The site on the Bacillaceae flagellar protein FliT posed a problem of mixed chemistry. Its largely helical surface set hydrophobic side chains among charged and amide groups, so a binder had to cover the greasy patches without leaving their polar neighbours stripped of both water and partners.

The target sequence: MSSIQDLLLCNGDLLQMLRKGLPEDEKREAYLADINKLLDKRNTVLMNVDFSDGSVQQQKEQLIREDAEIRKLMADQQNTIKEDIKRLKAQRQKKRQYANPYQSLAQQDGIFYDKRK

The starting binder, a nanobody: EVQLVESGGGVVQPGGSLRLSCAASGFSIFFQELYWYRQAAGIERELIASIDSIGDTDYVDSVKGRFTISRDNSENTMYLQMNSLRAEDTGLYYCAAEPGIPRFLGGYAKIYWGQGTLVTVSS

The two are predicted to dock like this:
């Protein structure tokens, strides 16, 4: 049986990491794994908490605010990661395009291959 | 075990009303965003209404002003009040919940579905 205090501790752990923000690119995989592990723990605790006790209304209100903040921070960070992935894919396509013009010159003396990708 | 059980479907004349219920067991709806979907024959299931943990609601245009989603956390139950029913509202109505916060970047959140309750609007 999990308590509301256990859920508050899970929220605290999540918020401590999320409020620091996304780390450098090379550290992001470990960060995402750690956040997802904390989410799994929180979701397990959440499924077992008894919210029927009317005497804990203030803790319920805190949990609602923290849930909203966790979701917002995660959504913002997910958007940042998605934009970074788009940028990296565009950079790879640009590098492939430059390689094609040099290959055309190596393949055929005196013929221009001037199509760009 | 997580379960959602719909009730309240039936046959009603155009312009009539029905109230659907969705009773949750195996989890508390307290932190959950809850949904009503409907599915007409041969059509993909469509989201029609949602309600979040603080009571904020959203509706598709086709039901706005006619349907009202609500929740009663003390009874662990969600409702859909359907007024001014039309023939196009005929279909199988499902409640749904996504327990917990989804994992980052395509982590799977299990969506829990009820079995559906049939609403038939016919003259």
């Amino acid at each position: 049986m999990s308590s509301i205090q256990d859920l508050l501790l899970c929220n605290g752990d999540l918020l401590q990491m999320l409020r620091k923000g996304l780390p450098e690119d090379e550290k992001r995989e470990a960060y995402l794994a750690d956040i997802n592990k904390l989410l799994d723990k929180r979701n397990t605790v959440l499924m077992n908490v008894d919210f029927s006790d009317g005497s804990v209304q203030q803790q319920k209100e805190q949990l609602i605010r923290e849930d909203a903040e966790i979701r917002k921070l995660m959504a913002d960070q997910q958007n940042t990661i998605k934009e970074d992935i788009k940028r990296l894919k565009a950079q790879r396509q640009k590098k492939r395009q430059y390689a094609n013009p040099y290959q055309s010159l190596a393949q055929q003396d005196g013929i221009f291959y001037d199509k760009r990708k | 075990e997580v379960q959602l059980v719909e009730s309240g479907g039936g046959v009603v004349q155009p312009g009539g009303s029905l109230r659907l219920s969705c009773a949750a067991s195996g989890f508390s709806i307290f932190f959950q965003e809850l949904y009503w979907y409907r599915q007409a024959a041969g059509i993909e299931r469509e989201l029609i209404a949602s309600i979040d943990s603080i009571g904020d609601t959203d509706y598709v245009d086709s039901v706005k002003g006619r349907f009202t989603i609500s929740r009663d956390n003390s009874e662990n139950t969600m409702y859909l009040q359907m007024n001014s029913l039309r023939a196009e509202d005929t279909g199988l109505y499902y409640c749904a919940a996504e327990p917990g916060i989804p994992r980052f970047l395509g982590g799977y959140a299990k969506i829990y579905w009820g079995q559906g309750t049939l609403v038939t609007v016919s003259s």

Nothing was measured in a laboratory; every structure and outcome was a computed prediction. Numbering ran sequentially along each chain and did not follow an antibody scheme. Each candidate carried substitutions in the binder and was compared with the parent sequence, the best design up to that point.

## Candidate 1: I101L+P102L

Both substitutions fell in CDR3, the binder's third binding loop. Ile101 had nestled against target Leu39, Arg42, Ile70, Arg71 and Met74, its backbone hydrogen-bonded to Asn43, while binder Pro102 grazed the same patch. Predicted binding under I101L+P102L was impaired, and the complex could not be modelled reliably. Leucine kept both positions hydrophobic, so altered shape or the loss of proline's stiffness may have been responsible.

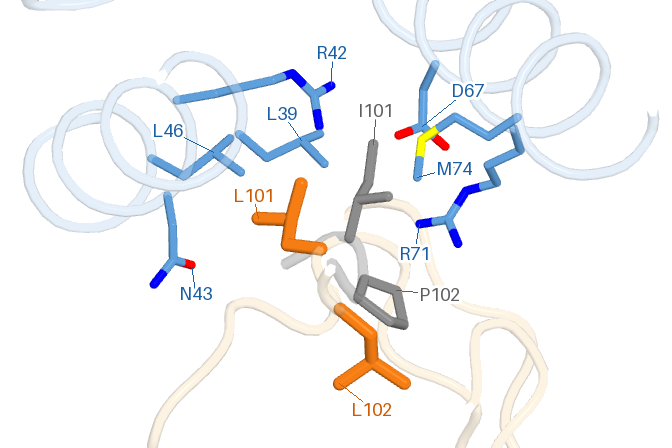
I101L+P102L near target Leu39, Arg42, Arg71 and Met74, with old side chains gray, new ones orange and target residues blue. Throughout, dashed lines are the polar contacts of just the one model drawn; only those that persist from model to model count as bonds in the text.

## Candidate 2: I54M+P102N+F104L

Binder Ile54, in CDR2, had rested on target Ile64, and binder Pro102 made only glancing contact. Binder Phe104 had lain among target Leu18, Leu32, Ile35, Met74, Gln77 and Gln78. Compared with the parent sequence, this candidate was predicted to reduce affinity. Its placement was uncertain, but leucine may have filled the ring's space incompletely.

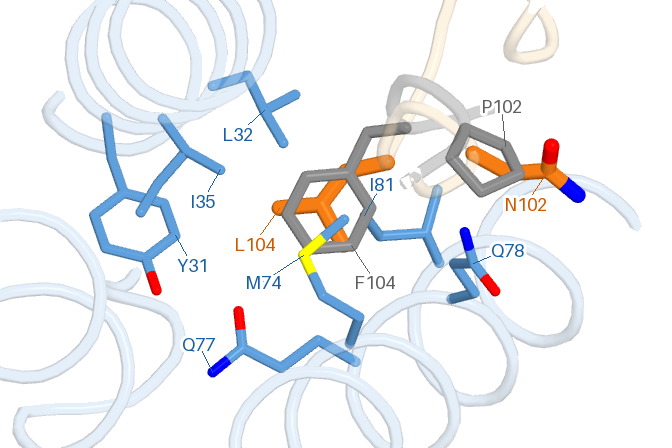
F104L+P102N near target Leu32, Ile35, Met74 and Gln78.

## Candidate 3: G26L+F31D+I101Q

In the binder's CDR1, Gly26 had brushed target Met47, and Phe31 had met target Leu7, Leu46, Phe51, Leu63, Ile64 and Asp67. Binder Ile101 had covered the patch around target Leu39. With these substitutions, the nanobody ended up a far weaker predicted binder. No dependable pose emerged. Polar groups probably suited neither hydrophobic patch, and target Asp67 may have repelled the new aspartate.

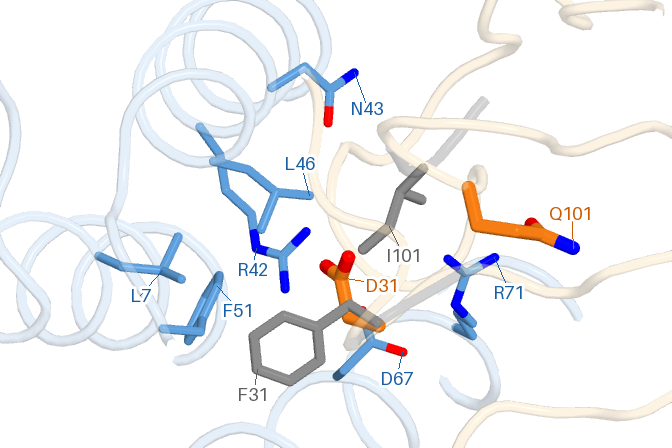
F31D+I101Q laid onto the parent's pose, near target Leu46, Phe51, Asp67 and Arg71.

## Candidate 4: I101S+F104V

Binder Ile101 and Phe104 had occupied adjoining patches that shared target Met74. Modelled binding under I101S+F104V was impaired, with no trustworthy contacts to inspect. Both replacements were smaller, which suggested a loss of buried hydrophobic surface.

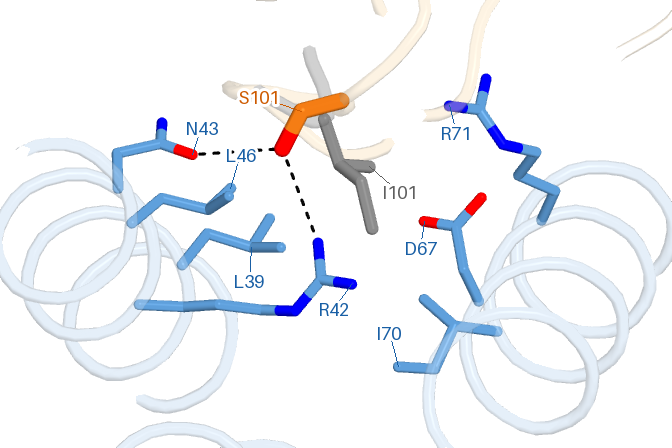
I101S near target Leu39, Arg42, Ile70 and Arg71.

## Candidate 5: G100N+I101L

The backbones of binder Gly100 and Ile101 had hydrogen-bonded to target Arg71 and Asn43, respectively. G100N+I101L was predicted to lower affinity relative to the parent sequence. The binding geometry remained unresolved. Glycine permits unusual backbone angles, and isoleucine branches closer to the backbone than leucine, so either substitution could have disturbed the loop's fit.

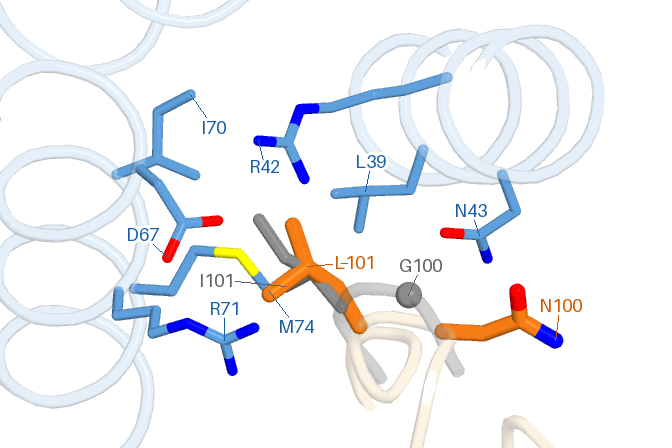
G100N+I101L near target Leu39, Asn43 and Arg71.

## Candidate 6: F104N+L105Y

Binder Phe104 had sat by target Leu32 and Met74, with a backbone hydrogen bond to Asn36. Binder Leu105 had touched target Gln78 and Ile81, its backbone bonding to Gln78. These exchanges left a weaker predicted binder that could not be placed with confidence. Putting a small amide where a ring had been was a plausible cause.

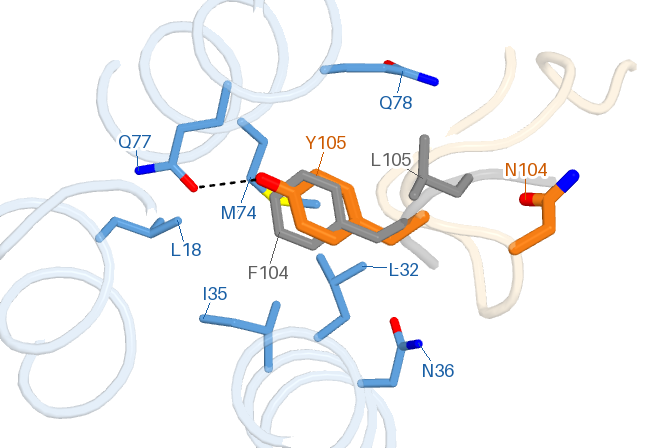
F104N+L105Y near target Leu32, Ile35, Met74 and Gln78.

## Candidate 7: S28Y+R103K+F104V

On the binder, Ser28 had skimmed target Phe51, Arg103 had leaned on target Asn36 and formed a salt bridge with target Asp40, and Phe104 had covered the patch by target Leu32. Computed binding was impaired, and the pose was unreliable. Since lysine retained the positive charge, the missing ring seemed a likelier cause, though it was not isolated.

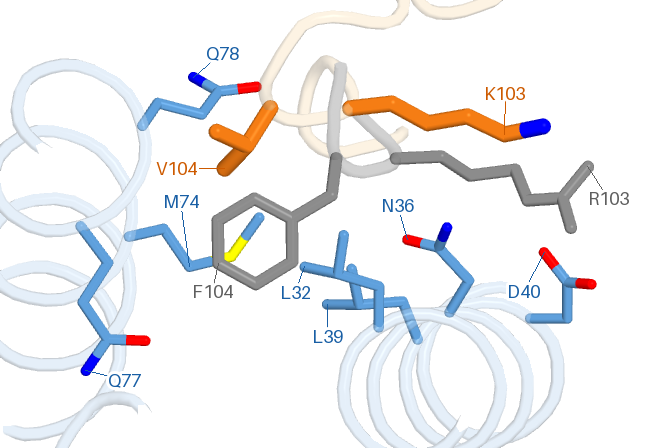
R103K+F104V laid onto the parent's pose, near target Leu32, Asn36, Asp40 and Met74.

## Candidate 8: I101W+P102L+F104L

Binder Ile101, Pro102 and Phe104 had all bordered target Met74, the proline only lightly. Replacing them was predicted to reduce affinity, and no clear binding arrangement resulted. All the new side chains were hydrophobic, which implied that this stretch also needed a particular shape.

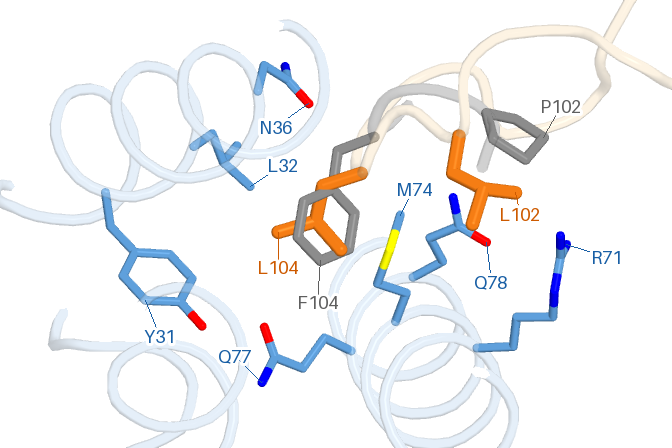
P102L+F104L near target Leu32, Arg71, Met74 and Gln78.

## Candidate 9: F30Y+L105T

Binder Phe30 had lain against target Phe51, Lys60 and Ile64, and binder Leu105 against target Gln78 and Ile81. With F30Y+L105T, the nanobody was expected to bind about as well as the parent sequence, which was retained. Tyr30 kept only target Phe51, and Thr105 merely grazed target Leu32 and Asn36. The lost contacts were apparently dispensable or offset.

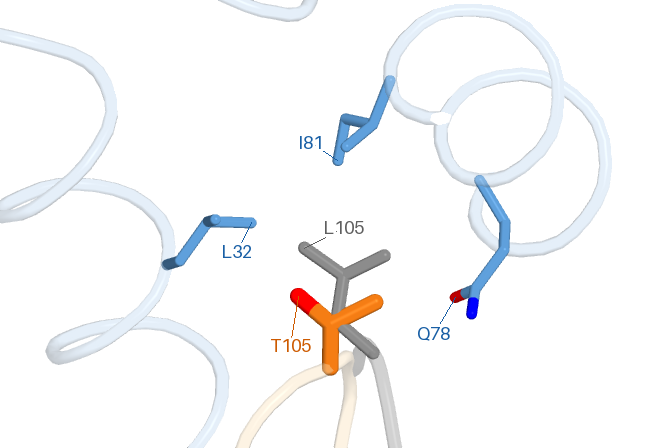
L105T near target Leu32, Gln78 and Ile81.

## Candidate 10: F31L+L105G

Binder Phe31 had occupied the patch around target Leu46 and Leu63, while binder Leu105 had engaged target Gln78 and Ile81. Predicted binding under F31L+L105G was greatly improved, and this became the parent sequence.

Leu31 kept target Leu46, Leu63, Ile64 and Asp67 but gave up Leu7 and Phe51. Binder Phe30 gained target Leu63, and binder Gly105 made no lasting contact. The smaller leucine may have let CDR1 settle better, or glycine may have relaxed CDR3; their shares could not be separated.

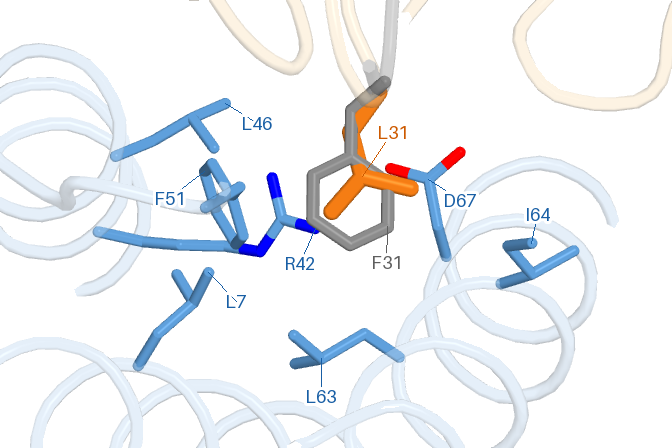
F31L near target Leu46, Phe51, Leu63, Ile64 and Asp67.

## Candidate 11: E98R+I101T+Y112W

In CDR3, Glu98 had lacked a steady partner, Ile101 had covered the patch around target Leu39, and Tyr112 had touched target Met47. The substitutions were predicted to reduce affinity.

Thr101 retained only target Leu39, while the new Arg98 and Trp112 held no stable contact. Target Phe51 lost binder Ser28 and gained binder Asn73. Threonine is branched like isoleucine but smaller and polar, so poorer packing probably contributed.

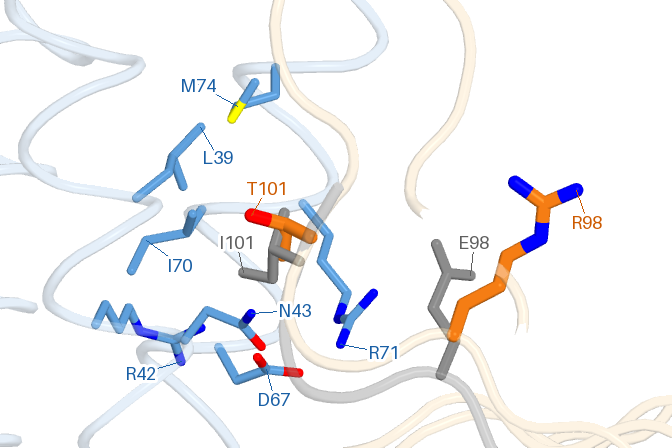
E98R+I101T with target Leu39, Arg42, Ile70 and Met74.

## Candidate 12: R103N+G106I

Binder Arg103 had paired with target Asp40, whereas binder Gly106 had no regular contact. With both replaced, the nanobody ended up a weaker predicted binder. Asn103 still touched target Asn36 and hydrogen-bonded to Asp40, binder Ile106 brushed target Ile111, and binder Glu33 gained a salt bridge to target Arg116. Losing arginine's reach or glycine's flexibility may have outweighed that gain.

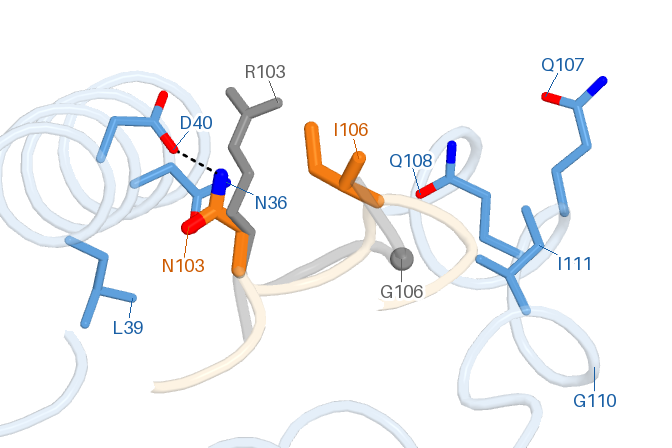
R103N+G106I near target Asn36, Asp40 and Ile111.

## Candidate 13: F27M+F30D+G107E

Binder Phe27 had rested on target Met47, and binder Phe30 on target Phe51, Lys60, Leu63 and Ile64. Binder Gly107 had no steady partner. Modelled binding under these substitutions was severely impaired.

Asp30 kept only target Phe51, and the new Met27 and Glu107 made no persistent contact. Binder Leu31 and Ile54 picked up target Phe51 and Ala68, respectively. Removing aromatic surface from CDR1 and placing a charge beside a hydrophobic patch probably cost much more than these additions returned.

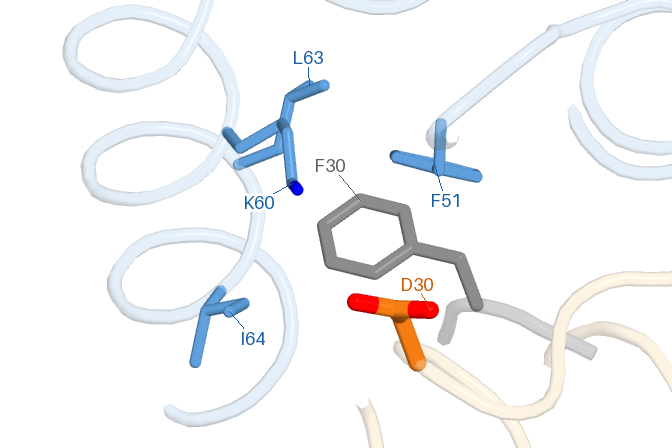
F30D near target Phe51, Lys60, Leu63 and Ile64.

## Candidate 14: E98A+P99V

Binder Glu98 had made no stable contact, and binder Pro99 had touched target Met47. E98A+P99V was predicted to enhance affinity and was carried forward. Val99 reached target Asn43 as well as Met47, while binder Ala98 remained unengaged. Broader packing, a freer backbone or removal of a charge could each have helped.

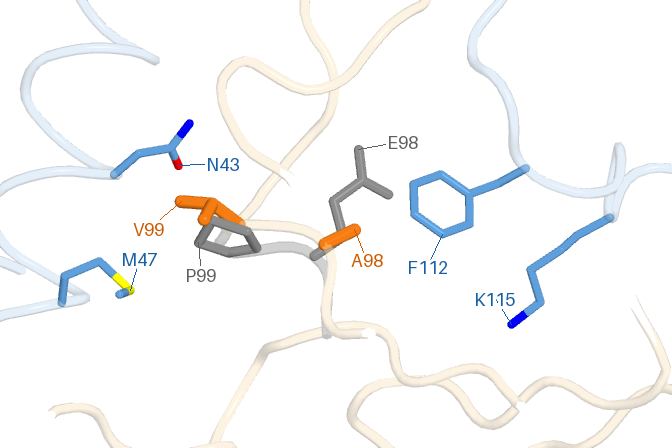
E98A+P99V with target Asn43, Met47, Phe112 and Lys115.

## Candidate 15: G26R+E33D+A98G

Binder Glu33, in CDR1, had lain against target Arg71 in a salt bridge; binder Gly26 and Ala98 had no steady contacts. With these substitutions, the nanobody became a stronger predicted binder and the new parent sequence.

Asp33 kept the bridge, and Arg26 and Gly98 found no lasting partners. Target Arg71 gained a hydrogen bond with binder Ser53 and lost one with the backbone of binder Leu31. Binder Pro102 and Trp113 now met target Tyr113 and Phe112, respectively. The shorter acid may have favored this rearrangement, but contacts at the substituted positions did not themselves explain the gain.

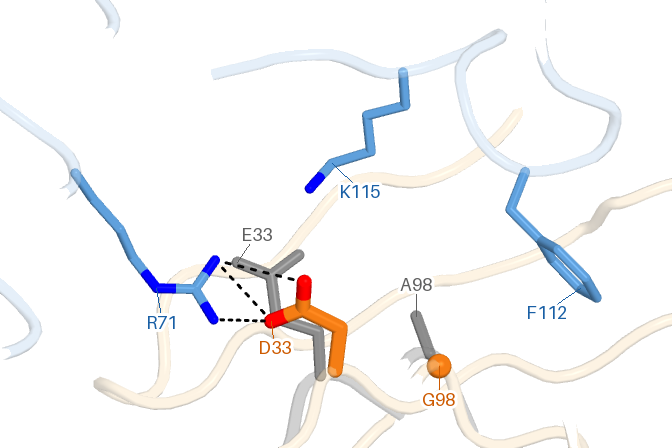
E33D+A98G with target Arg71, Phe112 and Lys115.

## Candidate 16: R103L+G105Y

Binder Arg103 had touched target Asn36 and bridged to Asp40, and the backbone of binder Gly105 had by now bonded to target Gln108. Predicted binding under R103L+G105Y was preserved, and the parent sequence stayed.

Leu103 lay against target Asn36, Leu39 and Asp40, and the new Tyr105 against target Leu32, Gln78 and Ile81. Binder Pro102 lost target Tyr113. New packing may have balanced the lost polar interactions.

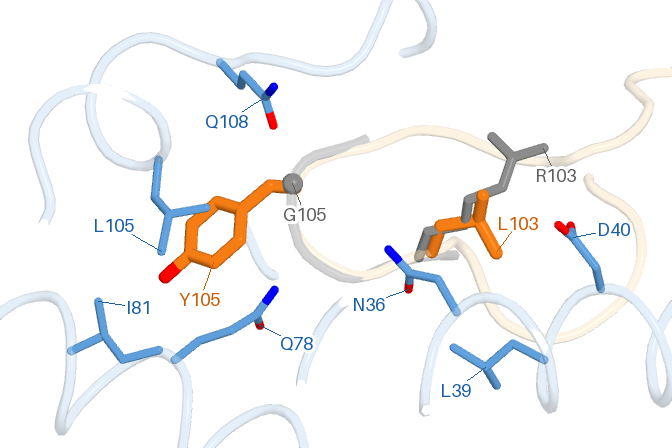
R103L+G105Y near target Asn36, Asp40, Gln78 and Gln108.

## Candidate 17: D58R+I111R

Binder Asp58, in CDR2, had grazed target Lys115, and binder Ile111, in CDR3, had rested on target Phe112. D58R+I111R was predicted to leave affinity about unchanged and was not carried forward. Neither arginine held a contact, and binder Tyr37 and Pro102 lost target Phe112 and Tyr113, respectively. These particular contacts with the target's loop therefore seemed to contribute little.

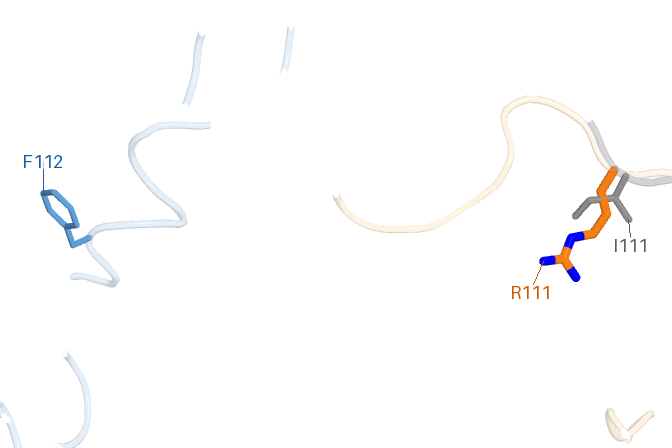
I111R beside target Phe112.

## What the target asked of a binder

Candidate 15 was the best overall, with a confidently modelled interface and far better predicted binding than the start, from which it differed by G26R+F31L+E33D+E98G+P99V+L105G.

Its sequence: EVQLVESGGGVVQPGGSLRLSCAASRFSIFLQDLYWYRQAAGIERELIASIDSIGDTDYVDSVKGRFTISRDNSENTMYLQMNSLRAEDTGLYYCAAGVGIPRFGGGYAKIYWGQGTLVTVSS

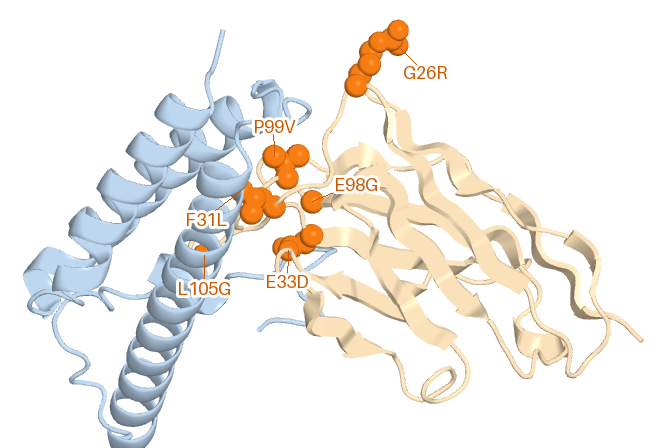
The whole final complex, with the target pale blue, the binder pale orange and side chains that differ from the start as orange spheres.

Because substitutions always came in groups, each positional preference remained an inference. The predictions favored a hydrophobic core of well-fitted side chains. In CDR3, this meant Ile101 against target Leu39, Ile70 and Met74, and Phe104 against target Leu32, Ile35 and Met74. Every candidate that replaced either fared worse, even with hydrophobic replacements. In CDR1, it meant an aromatic ring at position 30 by target Phe51, and leucine at 31 by target Leu46, Leu63 and Ile64.

Around this core, the favored binder had Asp33 paired with target Arg71, Val99 against target Asn43 and Met47, glycine at 98 and 105, and its original Gly100 and Pro102. Binder positions 58, 105 and 111 tolerated variety, and position 103 accepted leucine in place of arginine when accompanied by Tyr105. The predictions argued chiefly against aspartate at binder positions 30 and 31, and against shrinking, reshaping or adding polarity to the side chains at 101 and 104.